The target is an ATPase from Actinomycetes.

Target sequence: MNGGELSVTTPGEREIVLTRSFDAPRHLVFRALTTPELLKRWLGARGWNLVGCEIDLRVGGRWRFVHRGPDGSEMAHGGVYQEVIEPSRLIYTEMFDNQSYEGESLITQLLVEERGMTTLTSSVLYASQEARDTVLQYPMARGVSQSYERLDTVLADLRNRQGDTT

Starting minibinder sequence: LERLLDLLEEWLEKTPEERGAFWEEYGDEIEEEIEKAREEGIDVSFLSRIVAFGPPGNPIEQIEEFLREYRRR

This is the structural model for those sequences.
């Protein structure tokens, strides 16, 4: 793998924290997290395509992603940005359509660059312990890891184009 | 099909706390078995959604109904 392995921890009763390193500077990782054209290239579990991607990247702006699966079914989610500090930090809310647990989650993404590598920490705060525990029963980490493997490829492409430029 | 049913049954037998780790170990195999079942014409769309996104809908009940339909005694 060009990046690191996905680490999943539960430091609090309402939290899931996902950590992954990428072989790219953080401005490229931030761009890949916030640019619809790039997101469509990497975001989604295997067999799913991001067919709708709307981002109003500002405090109070809305985001919405629509995924389409191999059988034509769709799943959508979205929320509101609460903090946008390029290239280091995002805070936003998330709700899934047809969500089976109560309340929205709050996601904090922090990008830290060291020695040309970027560590992305995604801290998800759920409305309750019950909501958090519901999510842990399912393969959330697997889907995220599959997406991040494709993100490695997108970032490598972006780095190579920058490396070709004097 | 039979391997998919075995895997889903095993997952349901895990405690809620153990279910996440099961996907780390068997997730690739489960995805392969879902694709085989789909190629056989079996409606596994709910499983594809569960594997990709987790809790939307009522996955436990959906899996239990699927097992009842295909694992008859």
């Amino acid at each position: 793998m060009n990046g690191g392995e996905l680490s999943v921890t539960t430091p609090g009763e309402r939290e899931i924290v996902l950590t992954r390193s990428f072989d790219a500077p953080r401005h490229l990782v931030f761009r890949a997290l916030t640019t619809p054209e790039l997101l469509k290239r990497w975001l989604g579990a295997r067999g799913w395509n991001l067919v709708g991607c709307e981002i109003d990247l500002r405090v109070g702006g809305r985001w919405r992603f629509v995924h389409r699966g191999p059988d034509g079914s769709e799943m959508a989610h979205g929320g509101v940005y609460q903090e946008v500090i390029e290239p280091s930090r995002l805070i936003y809310t998330e709700m899934f359509d047809n969500q089976s647990y109560e309340g929205e989650s709050l996601i904090t993404q922090l990008l830290v660059e060291e020695r040309g590598m970027t560590t992305l920490t995604s801290s998800v705060l759920y409305a309750s312990q019950e909501a958090r525990d519901t999510v842990l029963q399912y393969p959330m980490a697997r889907g995220v890891s599959q997406s991040y493997e494709r993100l490695d490829t997108v970032l490598a492409d972006l780095r190579n184009r920058q490396g070709d430029t004097t | 099909l039979e391997r998919l049913l075995d895997l889903l049954e095993e997952w349901l037998e895990k405690t809620p706390e153990e279910r996440g780790a099961f996907w780390e170990e068997y997730g690739d195999e489960i995805e392969e078995e879902i694709e085989k079942a789909r190629e056989e014409g079996i409606d596994v769309s709910f499983l594809s959604r569960i594997v990709a996104f987790g809790p939307p809908g009522n996955p436990i009940e959906q899996i239990e109904e699927f097992l009842r339909e295909y694992r008859r005694r």

Every structure and every effect on binding described here is a computational prediction, not a measurement.

## Design 1: S45V

S45V probably makes no difference to binding. Serine and valine at this position in binder helix 3 both rest against target D71, so the more hydrophobic side chain finds no new partner. Binder D43 also comes near the like-charged D71. The starting sequence remains the template, the best design so far and the one on which each new design is built.

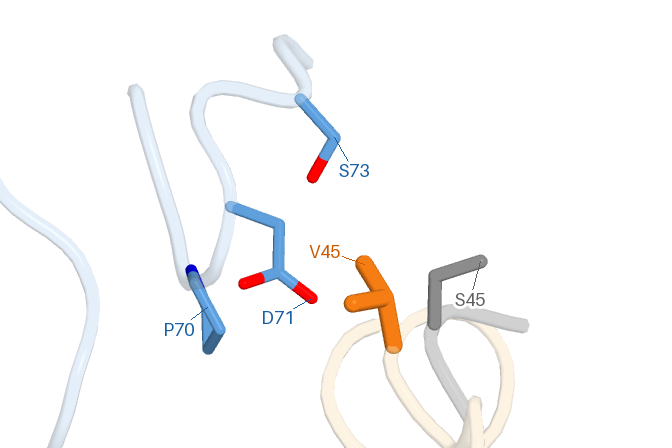
S45V is shown near target P70, D71 and S73, with the old side chain in gray, the new one in orange and the target residues in blue. The close-ups each come from a single predicted structure, whose polar contacts are dashed; some don't hold up in repeat predictions, and the text doesn't count them.

## Design 2: R19S, W23V, G27W, P55G

The model says that R19S, W23V, G27W and P55G together greatly weaken the interface. In the template, binder R19 and W23 hydrogen-bond to target Q137, W23 and P55 lie against target Y138, and the G27 and P55 backbones bond to target R142 and S100, respectively. The variant cannot be placed reliably, so its contacts are unknown, although shrinking several interface side chains plausibly removes too much support. The template is unchanged.

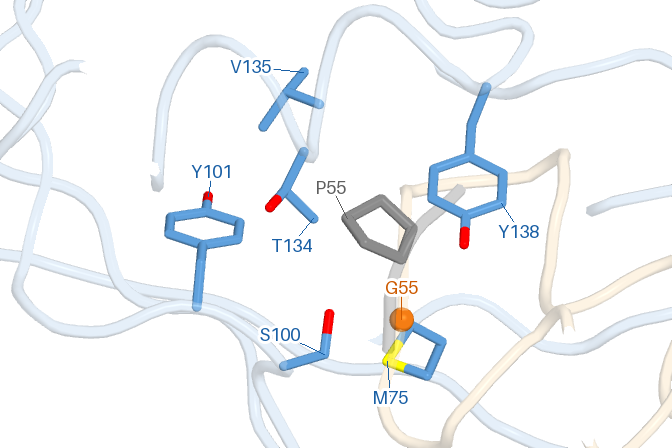
P55G is shown with the variant laid onto the template's pose, near target M75, S100, Y101, T134, V135 and Y138.

## Design 3: W11F

For W11F, the predicted verdict is a gain in binding. Both aromatic side chains reach from binder helix 1 to target Y138. The smaller phenyl ring may fit there more easily, but the contacts alone do not explain the improvement. W11F enters the template.

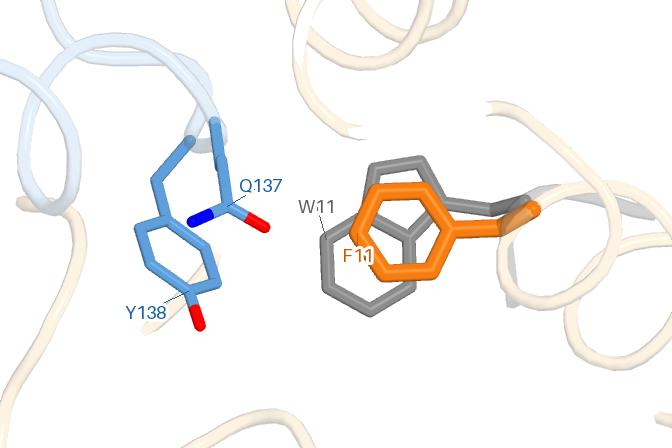
W11F is shown beside target Q137 and Y138.

## Design 4: R19H, W23F, S48I, P56S

Set against the template, the variant with R19H, W23F, S48I and P56S has far inferior predicted binding. Binder H19 and F23 keep their packing partners but lose the hydrogen bonds to target Q137, and binder G57 loses its bond to target S100. Histidine is shorter than arginine, and phenylalanine lacks the indole NH of tryptophan. Binder I48 adds packing against target W48, P70 and D71, apparently too little to compensate, while position 56 stays peripheral. None of the mutations is kept.

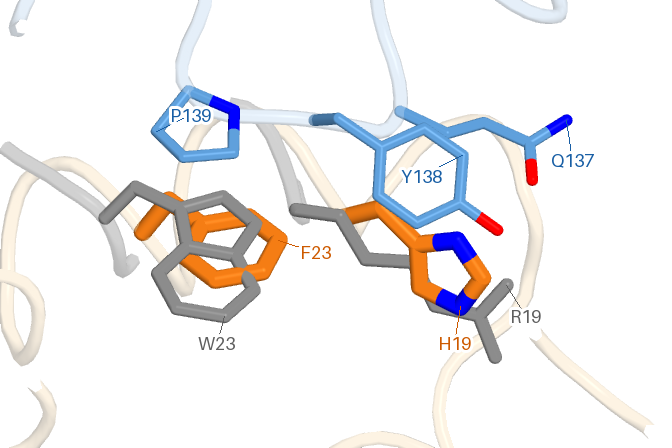
W23F and R19H are shown with target Q137, Y138 and P139.

## Design 5: R19K, E31R, S48I

R19K, E31R and S48I together probably impair binding severely. Binder E31 forms salt bridges with target R46 and R142, whereas R31 puts a positive charge beside R46. Binder K19 still touches target Q137 but no longer hydrogen-bonds to it. These changes likely outweigh the new packing of binder I48 against target W48 and P70. The template stands.

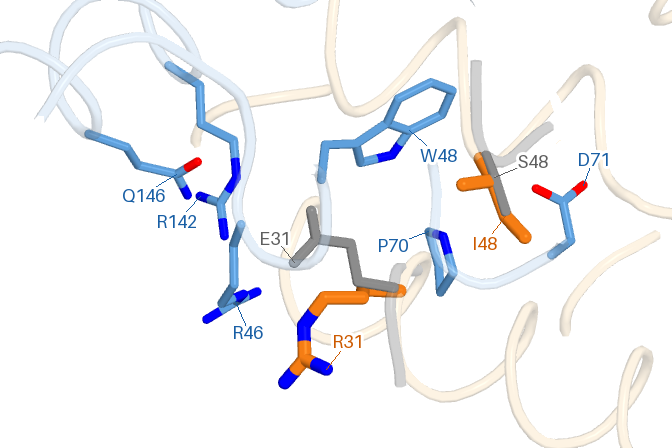
E31R and S48I are shown with target R46, W48, P70, D71, R142 and Q146.

## Design 6: R19Y, E31M, R49W

According to the model, R19Y, E31M and R49W sharply weaken the interface. Binder Y19 loses the hydrogen bond to target Q137, and the uncharged M31 gives up the salt bridges to target R46 and R142. The bond from binder P55 to target S100 also disappears. Binder W49 keeps contact with target W48 and adds a hydrogen bond to target S73, so it may not be the harmful change. The whole set is dropped.

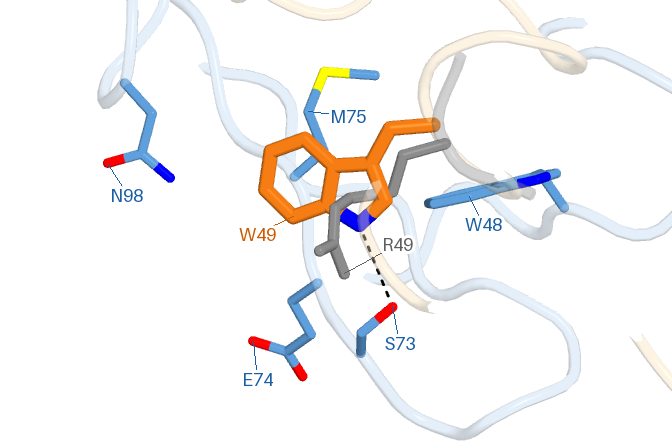
R49W is shown near target W48, S73, E74, M75 and N98.

## Design 7: W23F, E31D, G54R

For W23F, E31D and G54R, the computed verdict is a large loss. No reliable binding arrangement emerges, so only the template's contacts offer clues. Binder F23 cannot donate the side-chain hydrogen bond to target Q137, D31 has less reach toward the target arginines, and R54 adds bulk where glycine only grazes target Y138 and P139. The template is retained.

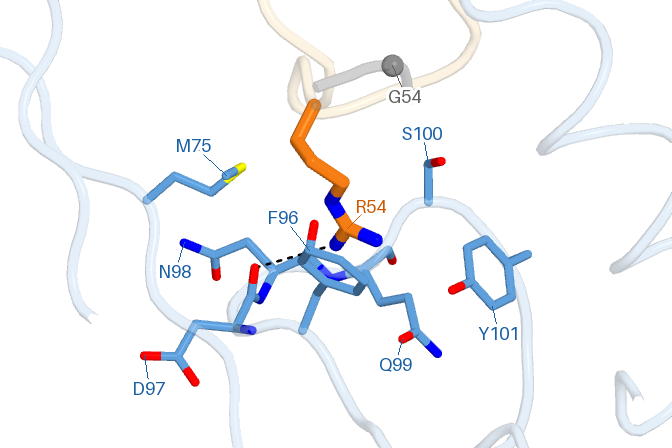
G54R is shown with target M75 and the stretch from F96 to Y101.

## Design 8: S48D

Compared with the template, the S48D variant is predicted to be inferior in binding. Serine only brushes target W48, while aspartate lies against it. Binder R49 gains contact with target M75, but binder G57 loses its backbone hydrogen bond to target S100. That loss may contribute, although the contacts give no clear cause. The mutation is not adopted here.

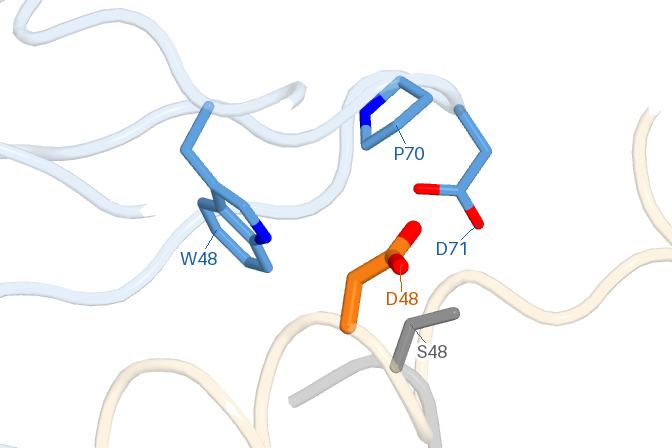
S48D is shown beside target W48, P70 and D71.

## Design 9: R49M, V51L, N58E

R49M, V51L and N58E together probably improve binding. Binder R49 touches target W48, whereas M49 reaches both W48 and M75, a nonpolar surface that plausibly suits methionine. The longer binder L51 settles against target R142, which valine hardly reaches. Position 58 has no stable contact before or after, and binder R38 gains a salt bridge with target D71. No single mutation can be credited, and all three enter the template.

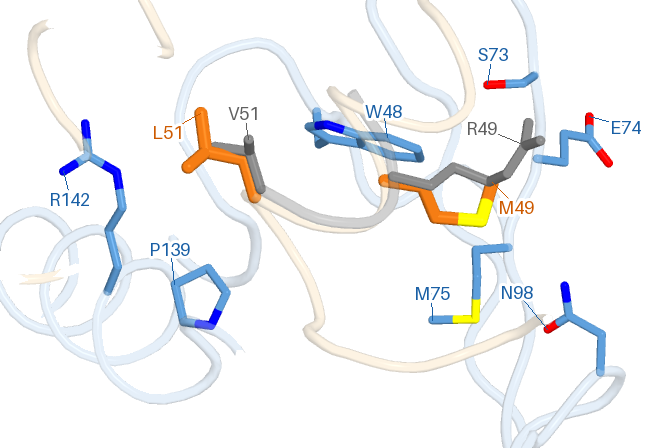
R49M and V51L are shown among target W48, S73, M75, P139 and R142.

## Design 10: S48D

On the updated template, the model says that S48D leaves the interface about as strong as before. Aspartate turns glancing contacts with target W48 and P70 into closer packing, but it sits near the negative target D71, and binder S45 loses its hold on D71. These effects may cancel. The contrast with design 8 suggests that the cost of this mutation depends on the surrounding sequence. The template does not change.

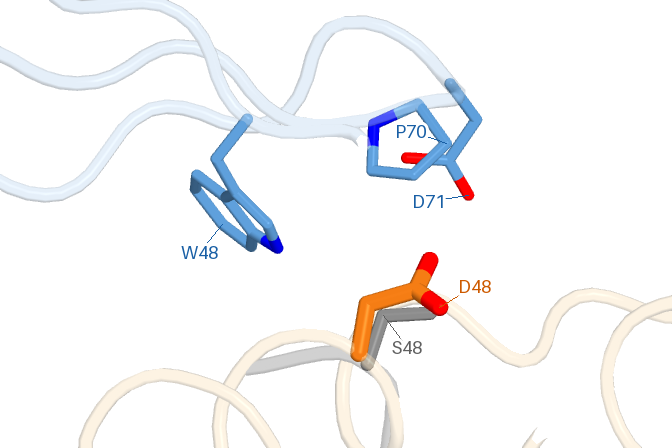
S48D is shown with target W48, P70 and D71.

## Design 11: R19K, L51R, A52L, G57E

For R19K, L51R, A52L and G57E, the predicted verdict is a heavy loss. The variant's position on the target is uncertain, so any explanation is tentative. Binder R51 could repel target R142, and L52 could crowd target W48 where alanine fits. The other mutations may disturb the hydrogen bonds from binder R19 to target Q137 and from the binder G57 backbone to target N98 and S100. None is carried forward.

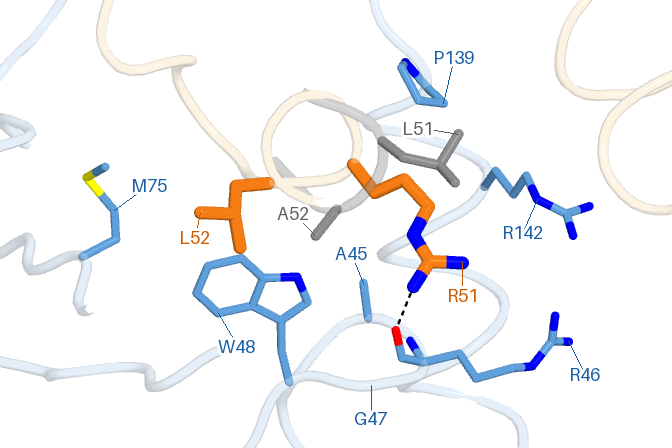
A52L and L51R are shown near target R46, W48, M75, P139 and R142.

## Design 12: E31D, I50Y, P59E

Against the template, the variant with E31D, I50Y and P59E shows far inferior computed binding. Binder D31 keeps the salt bridge to target R142 and bonds to target Q146, but loses target R46. Binder Y50, like isoleucine, makes only marginal contact. Binder E59 gives up proline's packing against target Y138, and binder F11 and P55 lose that ring too, which suggests that the cluster around Y138 matters. The template stays.

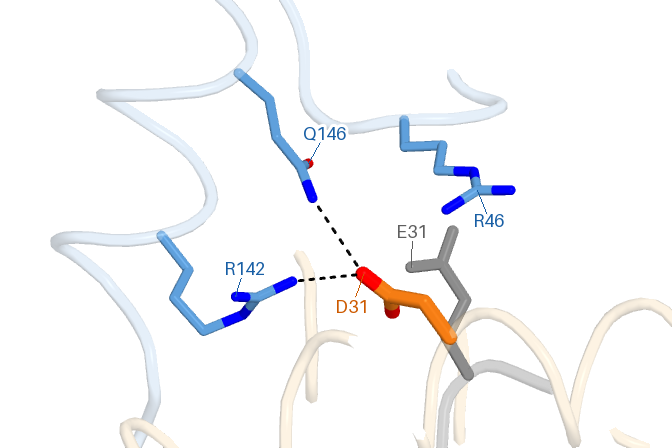
E31D is shown with target R46, R142 and Q146.

## Design 13: E31D, L51I, G54D

E31D, L51I and G54D together probably impair binding. Binder D31 retains the salt bridges to target R46 and R142, while I51 shifts from target R142 to P139. Binder D54 presses a charge against target F96, Y101 and V135, and the neighboring binder P55 loses Y101 and V135. A carboxylate likely suits this largely nonpolar patch poorly and may displace the binder loop. The mutations are discarded.

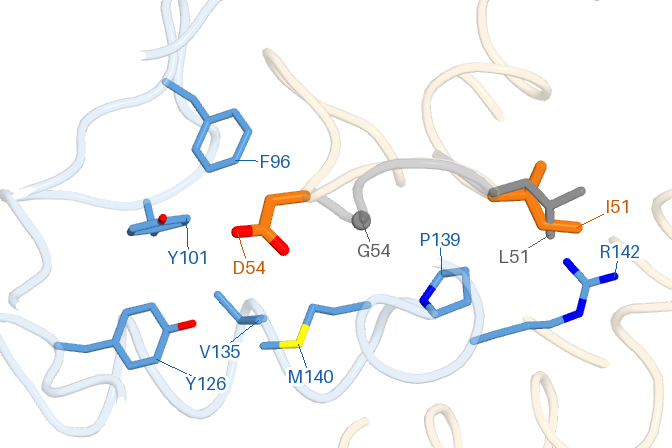
G54D and L51I are shown among target F96, Y101, V135, P139 and R142.

## Design 14: E35D, S48D, P55A, I60L

The model says that E35D, S48D, P55A and I60L together strengthen the interface. Binder D35 forms a salt bridge with target R46, where E35 has no stable partner. Binder A55 loses the backbone bond to target S100 but keeps target Y101, V135 and Y138 and adds T134. Binder D48 again meets target W48 and P70 close to the like-charged D71, and L60 loosens contact with target Y138. The new salt bridge and loop packing are plausible contributors, though neither is isolated. All four mutations enter the template.

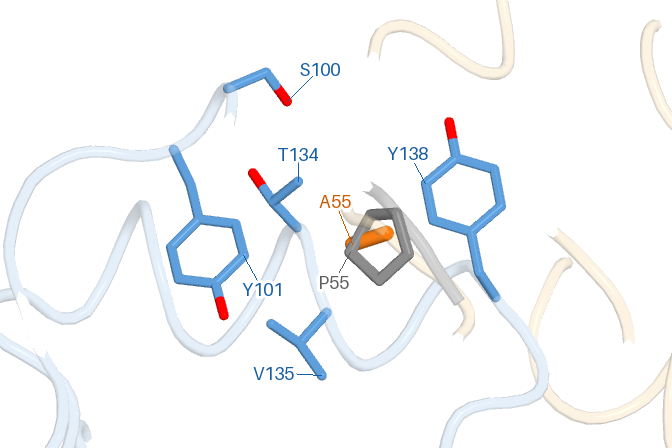
P55A is shown with target S100, Y101, T134, V135 and Y138.

## Design 15: I30V

For I30V, the predicted verdict is neutral. Neither side chain at this position in binder helix 2 makes a lasting contact with the target. Elsewhere, the backbone bond to target S100 passes from binder G57 to A55, and binder E31 and L60 pick up target Q146 and Y138, respectively, with no evident net benefit. The template keeps I30.

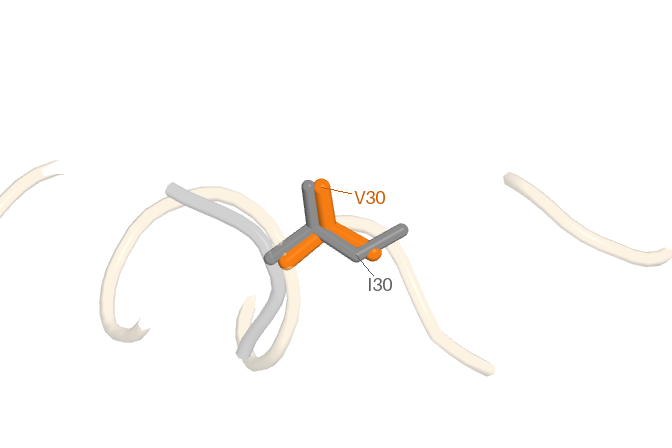
I30V is shown with no target residue close enough to be drawn.

## Design 16: P16S, I50V, G54M

Set beside the template, the variant with P16S, I50V and G54M has inferior modelled binding. Binder S16 preserves contact with target Q137, but the shorter V50 largely withdraws from target P139. Binder M54 reaches target F96 and V135 and bonds through its backbone to target S100, while binder A55 loses Y101 and V135 and P56 loses F96. As in design 13, a side chain at position 54 appears to compete with its loop neighbors. The template is unchanged.

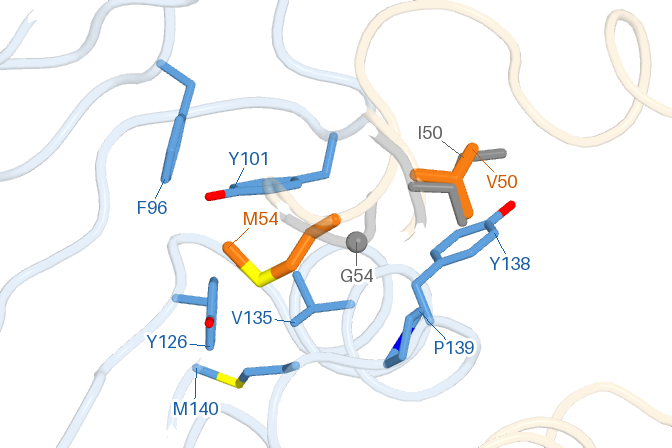
G54M and I50V are shown near target F96, Y101, V135, Y138 and P139.

## Design 17: L51P

L51P probably impairs binding severely. In this template, binder L51 only skims target P139, R142 and G143. Proline brings a backbone hydrogen bond with G143, and binder G20 and E24 gain contacts, but binder W23 loses its bond to target Q137 and its packing against target Y138. Proline lacks the amide hydrogen used in helical bonding, so it may distort helix 3 and shift how the binder sits. L51 is retained.

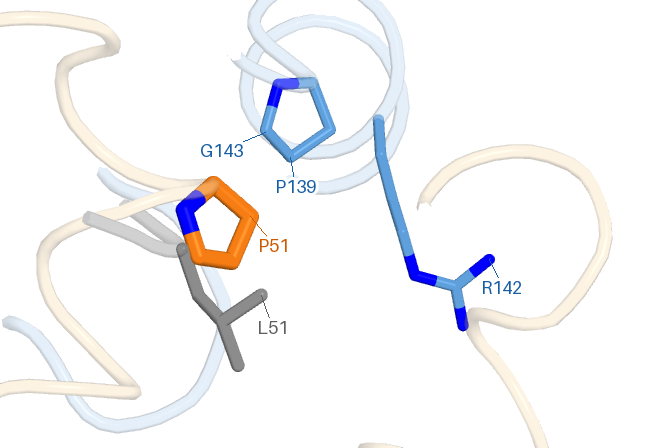
L51P is shown beside target P139, R142 and G143.

## Design 18: R19A, F53M, P59I

According to the model, R19A, F53M and P59I greatly weaken the interface. Binder A19 loses the hydrogen bond to target Q137, and M53 keeps target H67 and M75 but loses target W48. Binder I59 still touches target Y138, although binder W23 no longer does, and binder R38 moves near the like-charged target R46. The missing hydrogen bond and aromatic packing are both likely costs. The mutations are not kept.

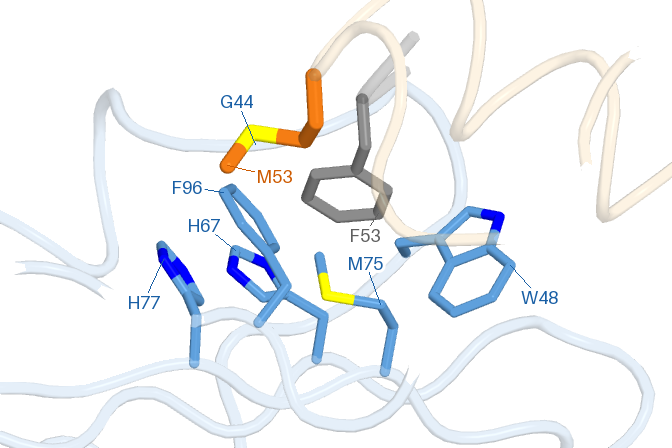
F53M is shown among target G44, W48, H67, M75, H77 and F96.

## The final design and what the target favors

Design 14 is the best overall, with far better predicted binding than the start and a confidently modelled interface. It carries W11F, E35D, S48D, R49M, V51L, P55A, N58E and I60L.

Final sequence: LERLLDLLEEFLEKTPEERGAFWEEYGDEIEEEIDKAREEGIDVSFLDMILAFGAPGEPLEQIEEFLREYRRR

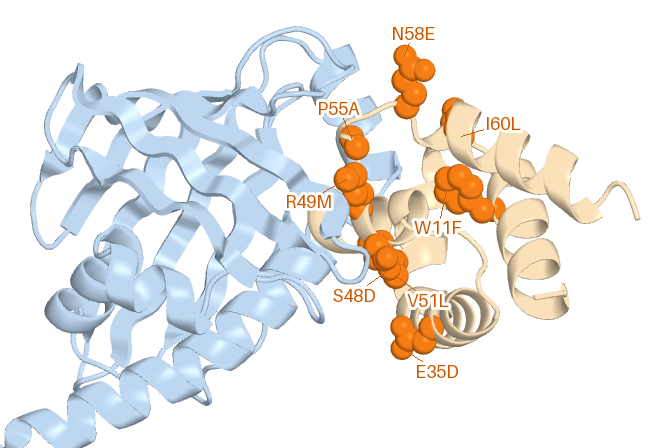
The final complex is shown with the target in pale blue, the binder in pale orange and the side chains that differ from the start as orange spheres.

The predictions favor a binder that surrounds target Y138 with aromatic and compact nonpolar residues, here F11, W23, A55 and P59, and hydrogen-bonds to target Q137 through R19 and W23. Phenylalanine at position 11 is the only improvement isolated by a single mutation. Every design that replaces R19 or W23 fares far worse, although each also carries other mutations.

Opposite target R46 and R142, the predictions favor acidic side chains, supplied by binder D28, E31 and D35. The target surface around W48, H67 and M75 appears to suit hydrophobic ones: a flexible M49, a small A52 and an aromatic F53. In the binder loop, G54 leaves room for its neighbors to pack, and G57 bonds through its backbone to target N98 and S100. Binder D48 shows no benefit on its own, and valine is tolerated at positions 30 and 45.

The predictions argue most directly against proline at binder position 51. On the weaker evidence of combined mutations, they also disfavor replacing R19, W23 or E31, adding a side chain at position 54, removing the ring at position 53, and placing a charge at position 59 beside target Y138.